Interviewer: What surface of the target does this nanobody cover?

Designer: It covers a hydrophobic helical patch and the neighbouring N-terminal strand of a LysR family transcriptional regulator from Bordetella hinzii. All structures and outcomes here are computed predictions, and real binding may differ.

Interviewer: Both chains are numbered sequentially, without an antibody scheme.

Target: MNRNLSLRHFRAFVAVAKTGSFTVAAKDLFLTQSALTATIQQFEEEIGFKLFDRSTRRVNLTAEAERFEAQAEHILRQFGLAPLLRTDQMA

Starting binder: QVQLQESGGGLVQAGGSLRLSCAASGSTDSIVVMGWYRQAPGKEREQVAGILSTGRTNYADSVKGRFTISRDNDTVYLQMNSLKPEDTAVYYCAAFVPDRGRYDSVYLYWGQGTQVTVSS

Predicted starting complex, target first:
């Protein structure tokens, strides 16, 4: 029952969760909106629960996703996600 | 590699208690998140409780105040009190393990599941 996930699944989830927008998150991640949607759907299949409620026009986290967000952020910190935010420190 | 072995499930009357255990073996120092999930017939799997390697915990609203997740070394527990028939499900232990190798993968390991049945 082992699953092989990628960092991009976690980054995609956190980006949408933080921005509230698939469009904004896709731009931030340098993906098309369709590629981001597919990435999220694949992630949901692998973890076994839905992350976003798609029954409305708004981007809403499911209750499961609200609890999962802190775990996803903790996992991302294990990969040193901060280096992607340091471009302004080079000046 | 990580292997998870669950125990402690069974049949209990409503209002009763059970304690689930999940023993992790293998490369357990690499586990950064563990959690308990459950799946009842005809329902989607849901996270019941999670615990970070820092000790921070979280719970589904439906179990807050009744269930407690804890960790002692490589074993994670779920103390389930005031059980209700709607808690009937197969309970799974899960562990997330980052792999900082070539592809920055995150492995998700699942236990085999343990049945909890709460009779009224």
């Amino acid at each position: 029952m082992n699953r092989n996930l990628s960092l991009r699944h976690f980054r995609a989830f956190v980006a949408v969760a933080k921005t509230g927008s698939f469009t904004v998150a896709a731009k931030d991640l340098f993906l098309t909106q369709s590629a981001l949607t597919a990435t999220i759907q694949q992630f949901e299949e692998e973890i076994g629960f839905k992350l976003f409620d798609r029954s409305t026009r708004r981007v809403n986290l499911t209750a499961e996703a609200e609890r999962f967000e802190a775990q996803a952020e903790h996992i991302l910190r294990q990969f040193g996600l901060a280096p992607l935010l340091r471009t302004d420190q080079m000046a | 590699q990580v292997q998870l072995q669950e125990s402690g499930g069974g049949l209990v009357q409503a209002g009763g208690s059970l304690r689930l255990s999940c023993a992790a073996s293998g490369s357990t120092d690499s586990i950064v998140v563990m959690g308990w999930y459950r799946q009842a017939p005809g329902k989607e799997r849901e996270q019941v409780a999670g615990i970070l390697s820092t000790g921070r915990t979280n719970y589904a609203d439906s179990v807050k105040g009744r269930f407690t997740i804890s960790r002692d070394n490589d074993t994670v527990y779920l103390q389930m009190n005031s059980l209700k028939p709607e808690d009937t499900a197969v309970y799974y232990c899960a562990a997330f393990v980052p792999d900082r190798g070539r592809y920055d993968s995150v492995y998700l390991y699942w236990g085999q599941g343990t049945q909890v049945t709460v009779s009224s």

Binder D104, in CDR3, lies against target L7 and F79 and shares a backbone hydrogen bond with L7. What does D104W do to the interaction?

Designer: Nothing notable is predicted, so aspartate stays. Tryptophan touches both residues but loses the hydrogen bond, perhaps an even trade for its larger surface.

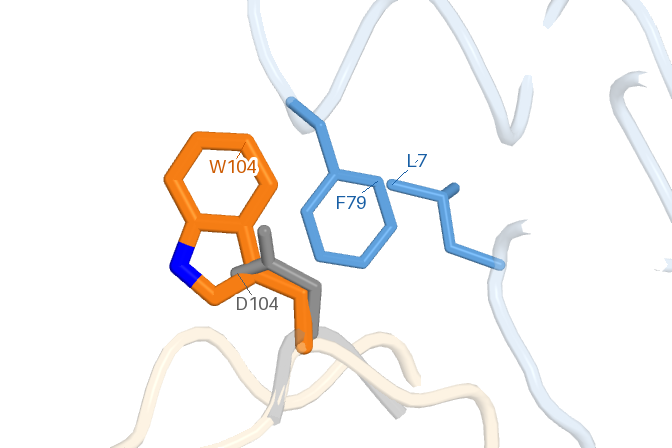
D104W beside target L7 and F79, with the old side chain gray, the new one orange and target residues blue. The close-ups each come from a single predicted structure, whose polar contacts are dashed; only those that persist from model to model count as bonds in the text.

Interviewer: In CDR2, N58 hydrogen-bonds to target Q71. Should N58I go into affinity maturation?

Designer: Yes; it is predicted to boost binding, and this becomes the working design. Isoleucine rests against target R67 and Q71, whose side-chain carbons probably suit a hydrophobic partner despite their polar tips.

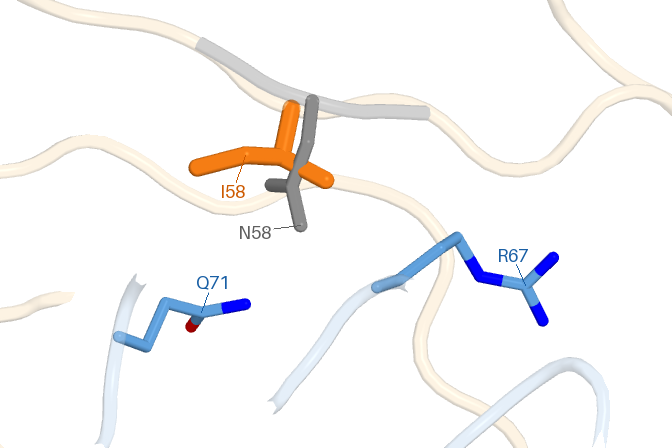
N58I with target R67 and Q71.

Interviewer: In CDR3, S105 now grazes target L5 and F79, while L108 contacts target L5 and I47 and pairs backbones with R3. Will the target be bound less tightly after S105T with L108F?

Designer: Yes, less tightly by prediction, so neither is kept. Threonine remains marginal, and phenylalanine keeps the backbone bond but leaves target L5. Elsewhere, binder P98 loses target Q78, while binder D104 gains a backbone bond to target L7. The ring may fit poorly, though this design cannot separate the substitutions.

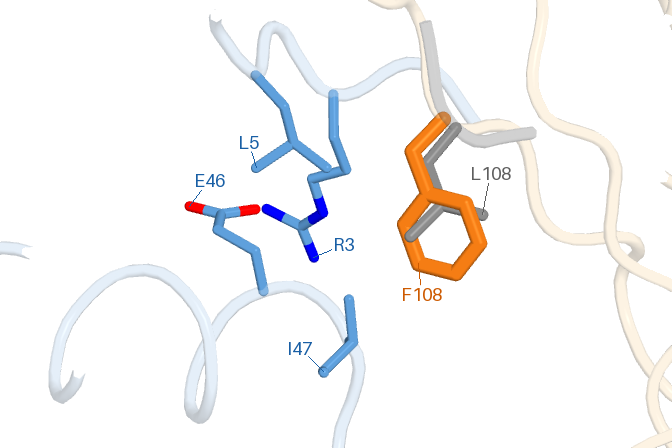
L108F with target R3, L5, E46 and I47.

Interviewer: What follows from S105N at that same lightly touching serine?

Designer: None is the word for the predicted effect, and serine stays. Asparagine only brushes target L5, S6 and F79, probably too lightly to matter, although binder D104 again gains its backbone bond.

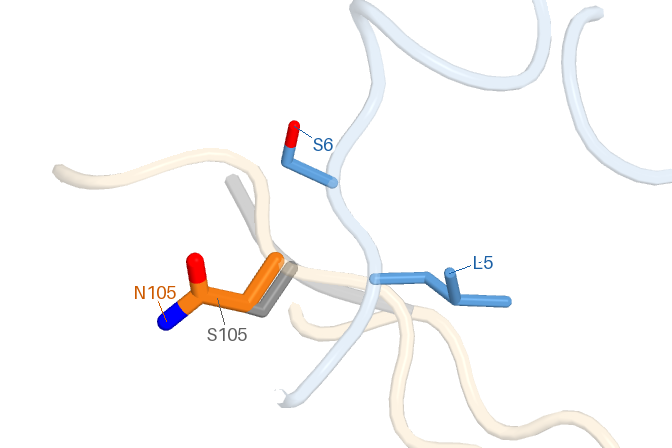
S105N with target L5 and S6.

Interviewer: V33 in CDR1 contacts target Q71 and I75, and P98 in CDR3 contacts target Q78 and F79. Is V33I with P98F favourable or unfavourable?

Designer: Strongly unfavourable in the prediction, and both are dropped. The binder can no longer be placed reliably. Either larger side chain might crowd the helix.

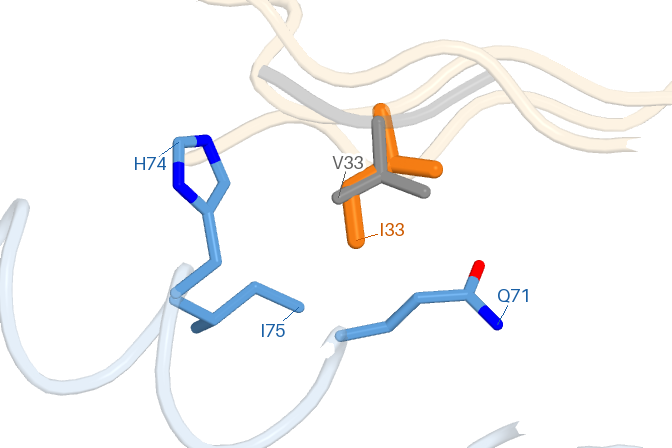
V33I with target Q71, H74 and I75.

Interviewer: F96 in CDR3 sits against target F10, F68 and I75. Is F96E positive, negative or null for affinity?

Designer: Negative, by a large predicted margin, so phenylalanine stays. No dependable complex emerges, probably because burying a charge among hydrophobic residues costs its hydration and offers no partner in return.

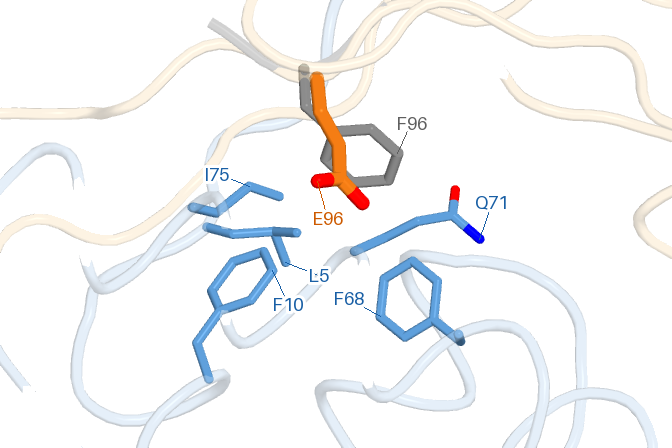
F96E laid onto the earlier design's pose, with target L5, F10, F68, Q71 and I75.

Interviewer: L52 in CDR2 touches target Q71 and H74. What does L52I do to the interaction?

Designer: It is expected to loosen it, so leucine remains. The binder's placement becomes uncertain. Isoleucine is the same size but branches nearer the backbone, which may fit badly here.

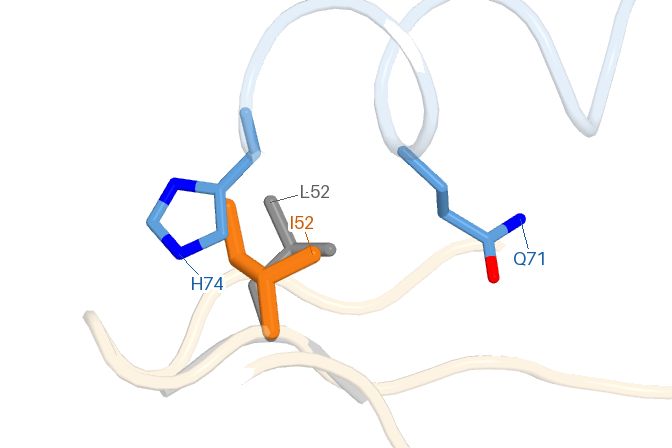
L52I with target Q71 and H74.

Interviewer: Y109 in CDR3 leans on target N2. Does Y109Q belong in affinity maturation?

Designer: It is optional; predicted binding is unaffected, and tyrosine stays. Glutamine hydrogen-bonds to target N2, and binder Y107 picks up target N2 and R3, possibly offsetting the lost ring.

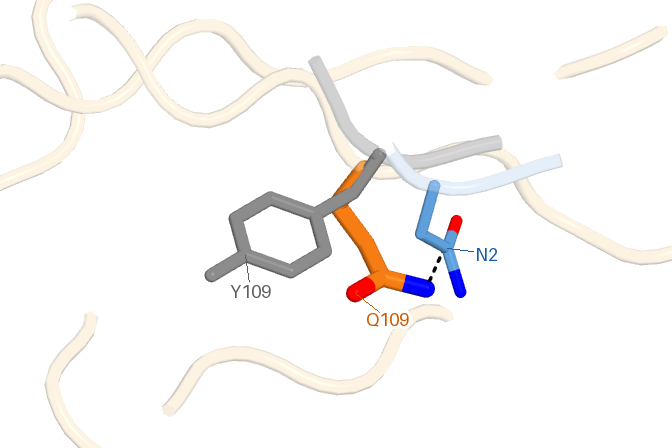
Y109Q with target N2.

Interviewer: Y59 in CDR2 hardly reaches target R67. Is the target held less tightly after Y59M?

Designer: No, about equally tightly as modelled, and the working design stands. Methionine also just skims that arginine, suggesting a peripheral position.

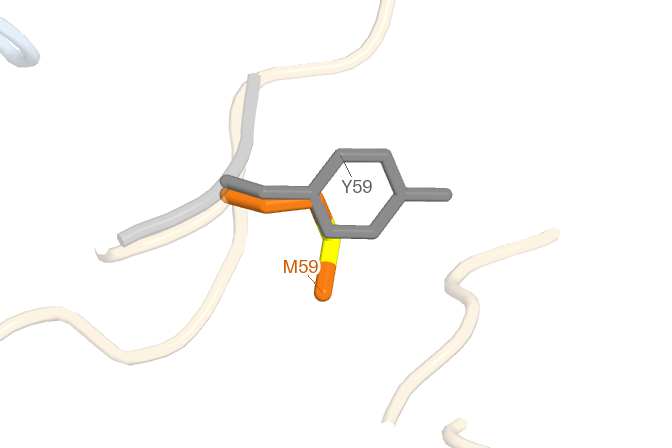
Y59M, with no target residue close enough to draw.

Interviewer: Binder P98 lies against target Q78 and F79. What is your a verdict on P98I?

Designer: Improvement, as predicted, and it is carried forward. Isoleucine has the same partners, and binder D104 loses its packing against target L7, so the contacts alone don't explain the gain. A medium aliphatic side chain may fill the space better.

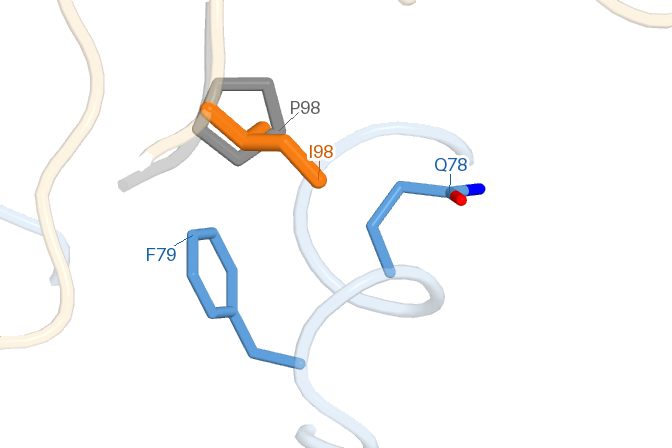
P98I with target Q78 and F79.

Interviewer: T54 in CDR2 grazes target H74, and Y107 in CDR3 rests on target N4. Is T54D with Y107M favourable or unfavourable?

Designer: Favourable by prediction, and both join the working design. Aspartate settles against target H74 and methionine spans target R3 and N4, while binder L52 loses target Q71. Either new contact could account for the gain.

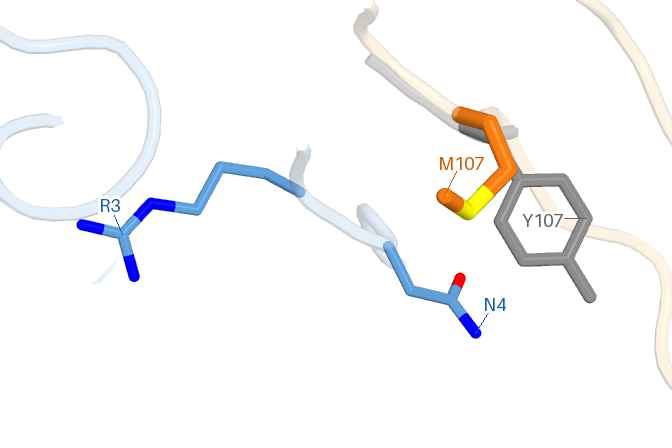
Y107M with target R3 and N4.

Interviewer: Binder I58 contacts target R67 and Q71, and binder M107 contacts target R3 and N4. How do you rate I58N with M107N for affinity?

Designer: Heavily negative in the model, so neither is kept. The binder sits differently, with N58 against target Q78 and F79 and hydrogen-bonded to the Q78 backbone. Binder N107 has no stable partner. Losing the isoleucine that helped earlier may contribute, but two things change together.

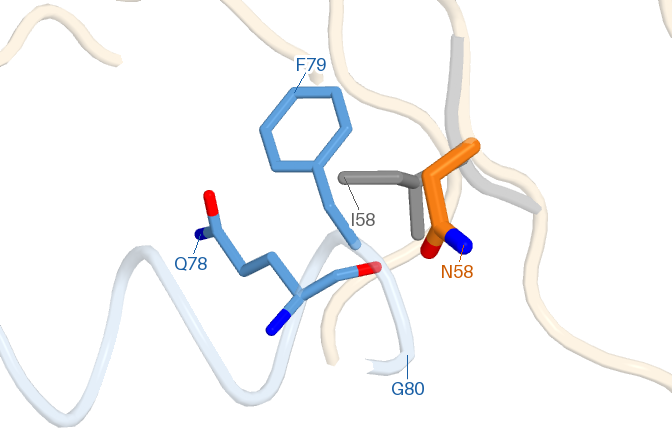
I58N with target Q78, F79 and G80, the old binder laid onto the new pose.

Interviewer: V32 in CDR1 touches target Q78 and makes a backbone hydrogen bond to H74. Binder S105 brushes target N4, L5 and F79. What does V32A with S105T do?

Designer: Nothing notable; the modelled interaction holds, and the working design is unchanged. Alanine only grazes target H74, I75 and Q78, and threonine grazes target L5 and F79. The valine's bulk may be dispensable.

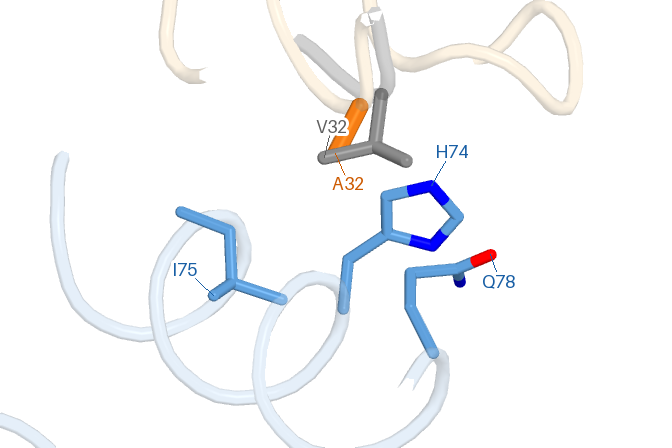
V32A with target H74, I75 and Q78.

Interviewer: From those same V32 contacts, and with binder M107 on target R3 and N4, should V32A with M107N go forward?

Designer: Yes; the pair is expected to strengthen binding, and both are adopted. Alanine keeps the backbone bond to target H74, and asparagine hydrogen-bonds to target N4. Pairing two amides plausibly helps, though neither substitution is isolated. M107N fares very differently alongside I58N, so context matters.

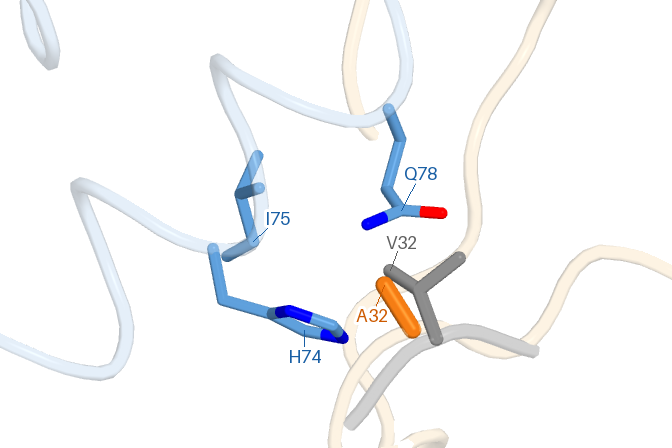
V32A beside target H74, I75 and Q78.

Interviewer: Binder N107 now has that bond to target N4. Will binding be less tight after N107Y?

Designer: Yes, less tight as computed, so asparagine stays. Tyrosine touches target N4 without the hydrogen bond. Bonds from binder S105 to target N4 and binder W110 to target N2 also vanish, suggesting that asparagine supports a small polar network.

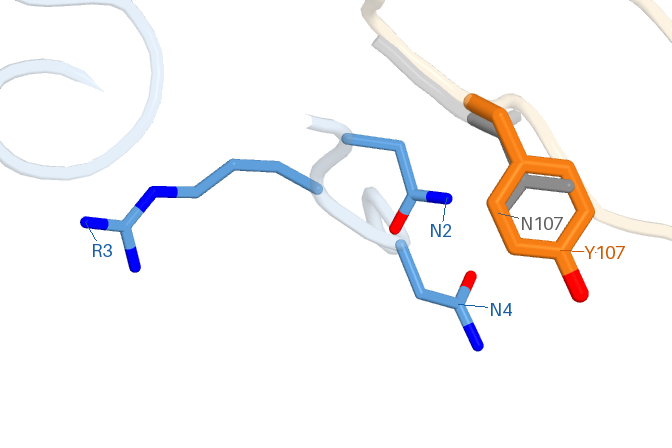
N107Y with target N2, R3 and N4.

Interviewer: Y103 in CDR3 has no lasting target contact, while binder N107 bonds to target N4. What verdict describes Y103S with N107G?

Designer: Decline, and a steep predicted one, so both are discarded. No trustworthy placement results. Glycine removes the amide and may loosen the loop, while the tyrosine might support the loop's shape.

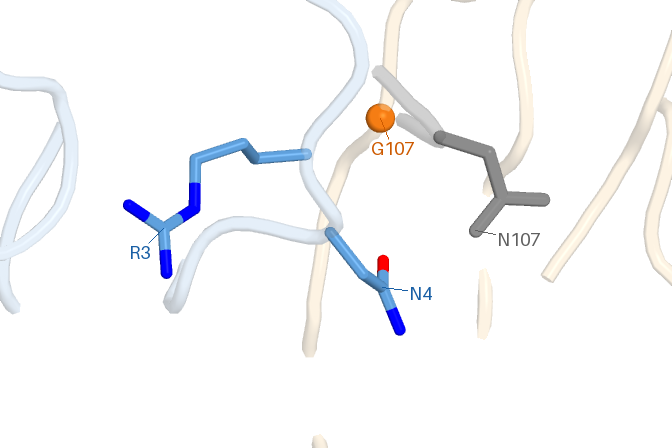
N107G with target R3 and N4.

Interviewer: D99 in CDR3 only skims target N4 and F79. Is D99V favourable or unfavourable?

Designer: Very unfavourable by prediction, so aspartate stays. The model finds no convincing complex. Such faint contacts don't explain this; perhaps aspartate helps hold CDR3 in shape.

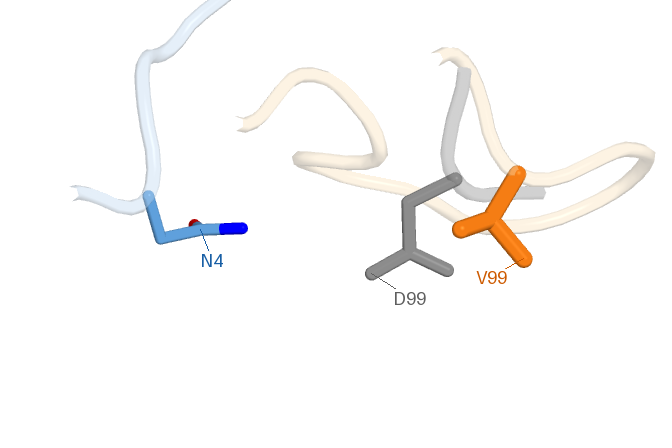
D99V laid onto the earlier design's pose, with target N4.

Interviewer: Which design comes out best overall?

Designer: The one carrying V32A, T54D, N58I, P98I and Y107N. It is predicted to bind far better than the start, with a confidently modelled interface.

Its sequence is: QVQLQESGGGLVQAGGSLRLSCAASGSTDSIAVMGWYRQAPGKEREQVAGILSDGRTIYADSVKGRFTISRDNDTVYLQMNSLKPEDTAVYYCAAFVIDRGRYDSVNLYWGQGTQVTVSS

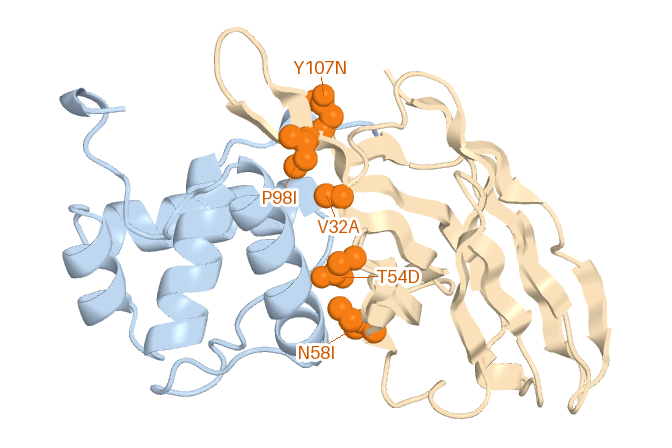
The final complex, with the target pale blue, the binder pale orange and side chains that differ from the start as orange spheres.

Interviewer: What does this target want from a binder?

Designer: The predictions favour a hydrophobic centre, with binder F96, I98 and V106 covering target F10, F68, I75 and F79. Along the target's strand, binder V106 and L108 pair backbones with L5 and R3, and asparagine is preferred over tyrosine at binder position 107, where it can hydrogen-bond to target N4. Along the helix, they favour isoleucine at binder position 58 against target R67 and Q71, and leucine at 52 beside target H74.

They argue against a negative charge at binder position 96, isoleucine at 52 and valine at 99, and against the pairs V33I with P98F, S105T with L108F, I58N with M107N, and Y103S with N107G. Binder positions 59, 104, 105 and 109 look tolerant of the single substitutions tried, but as D99 shows, light contact does not make a residue safe to replace.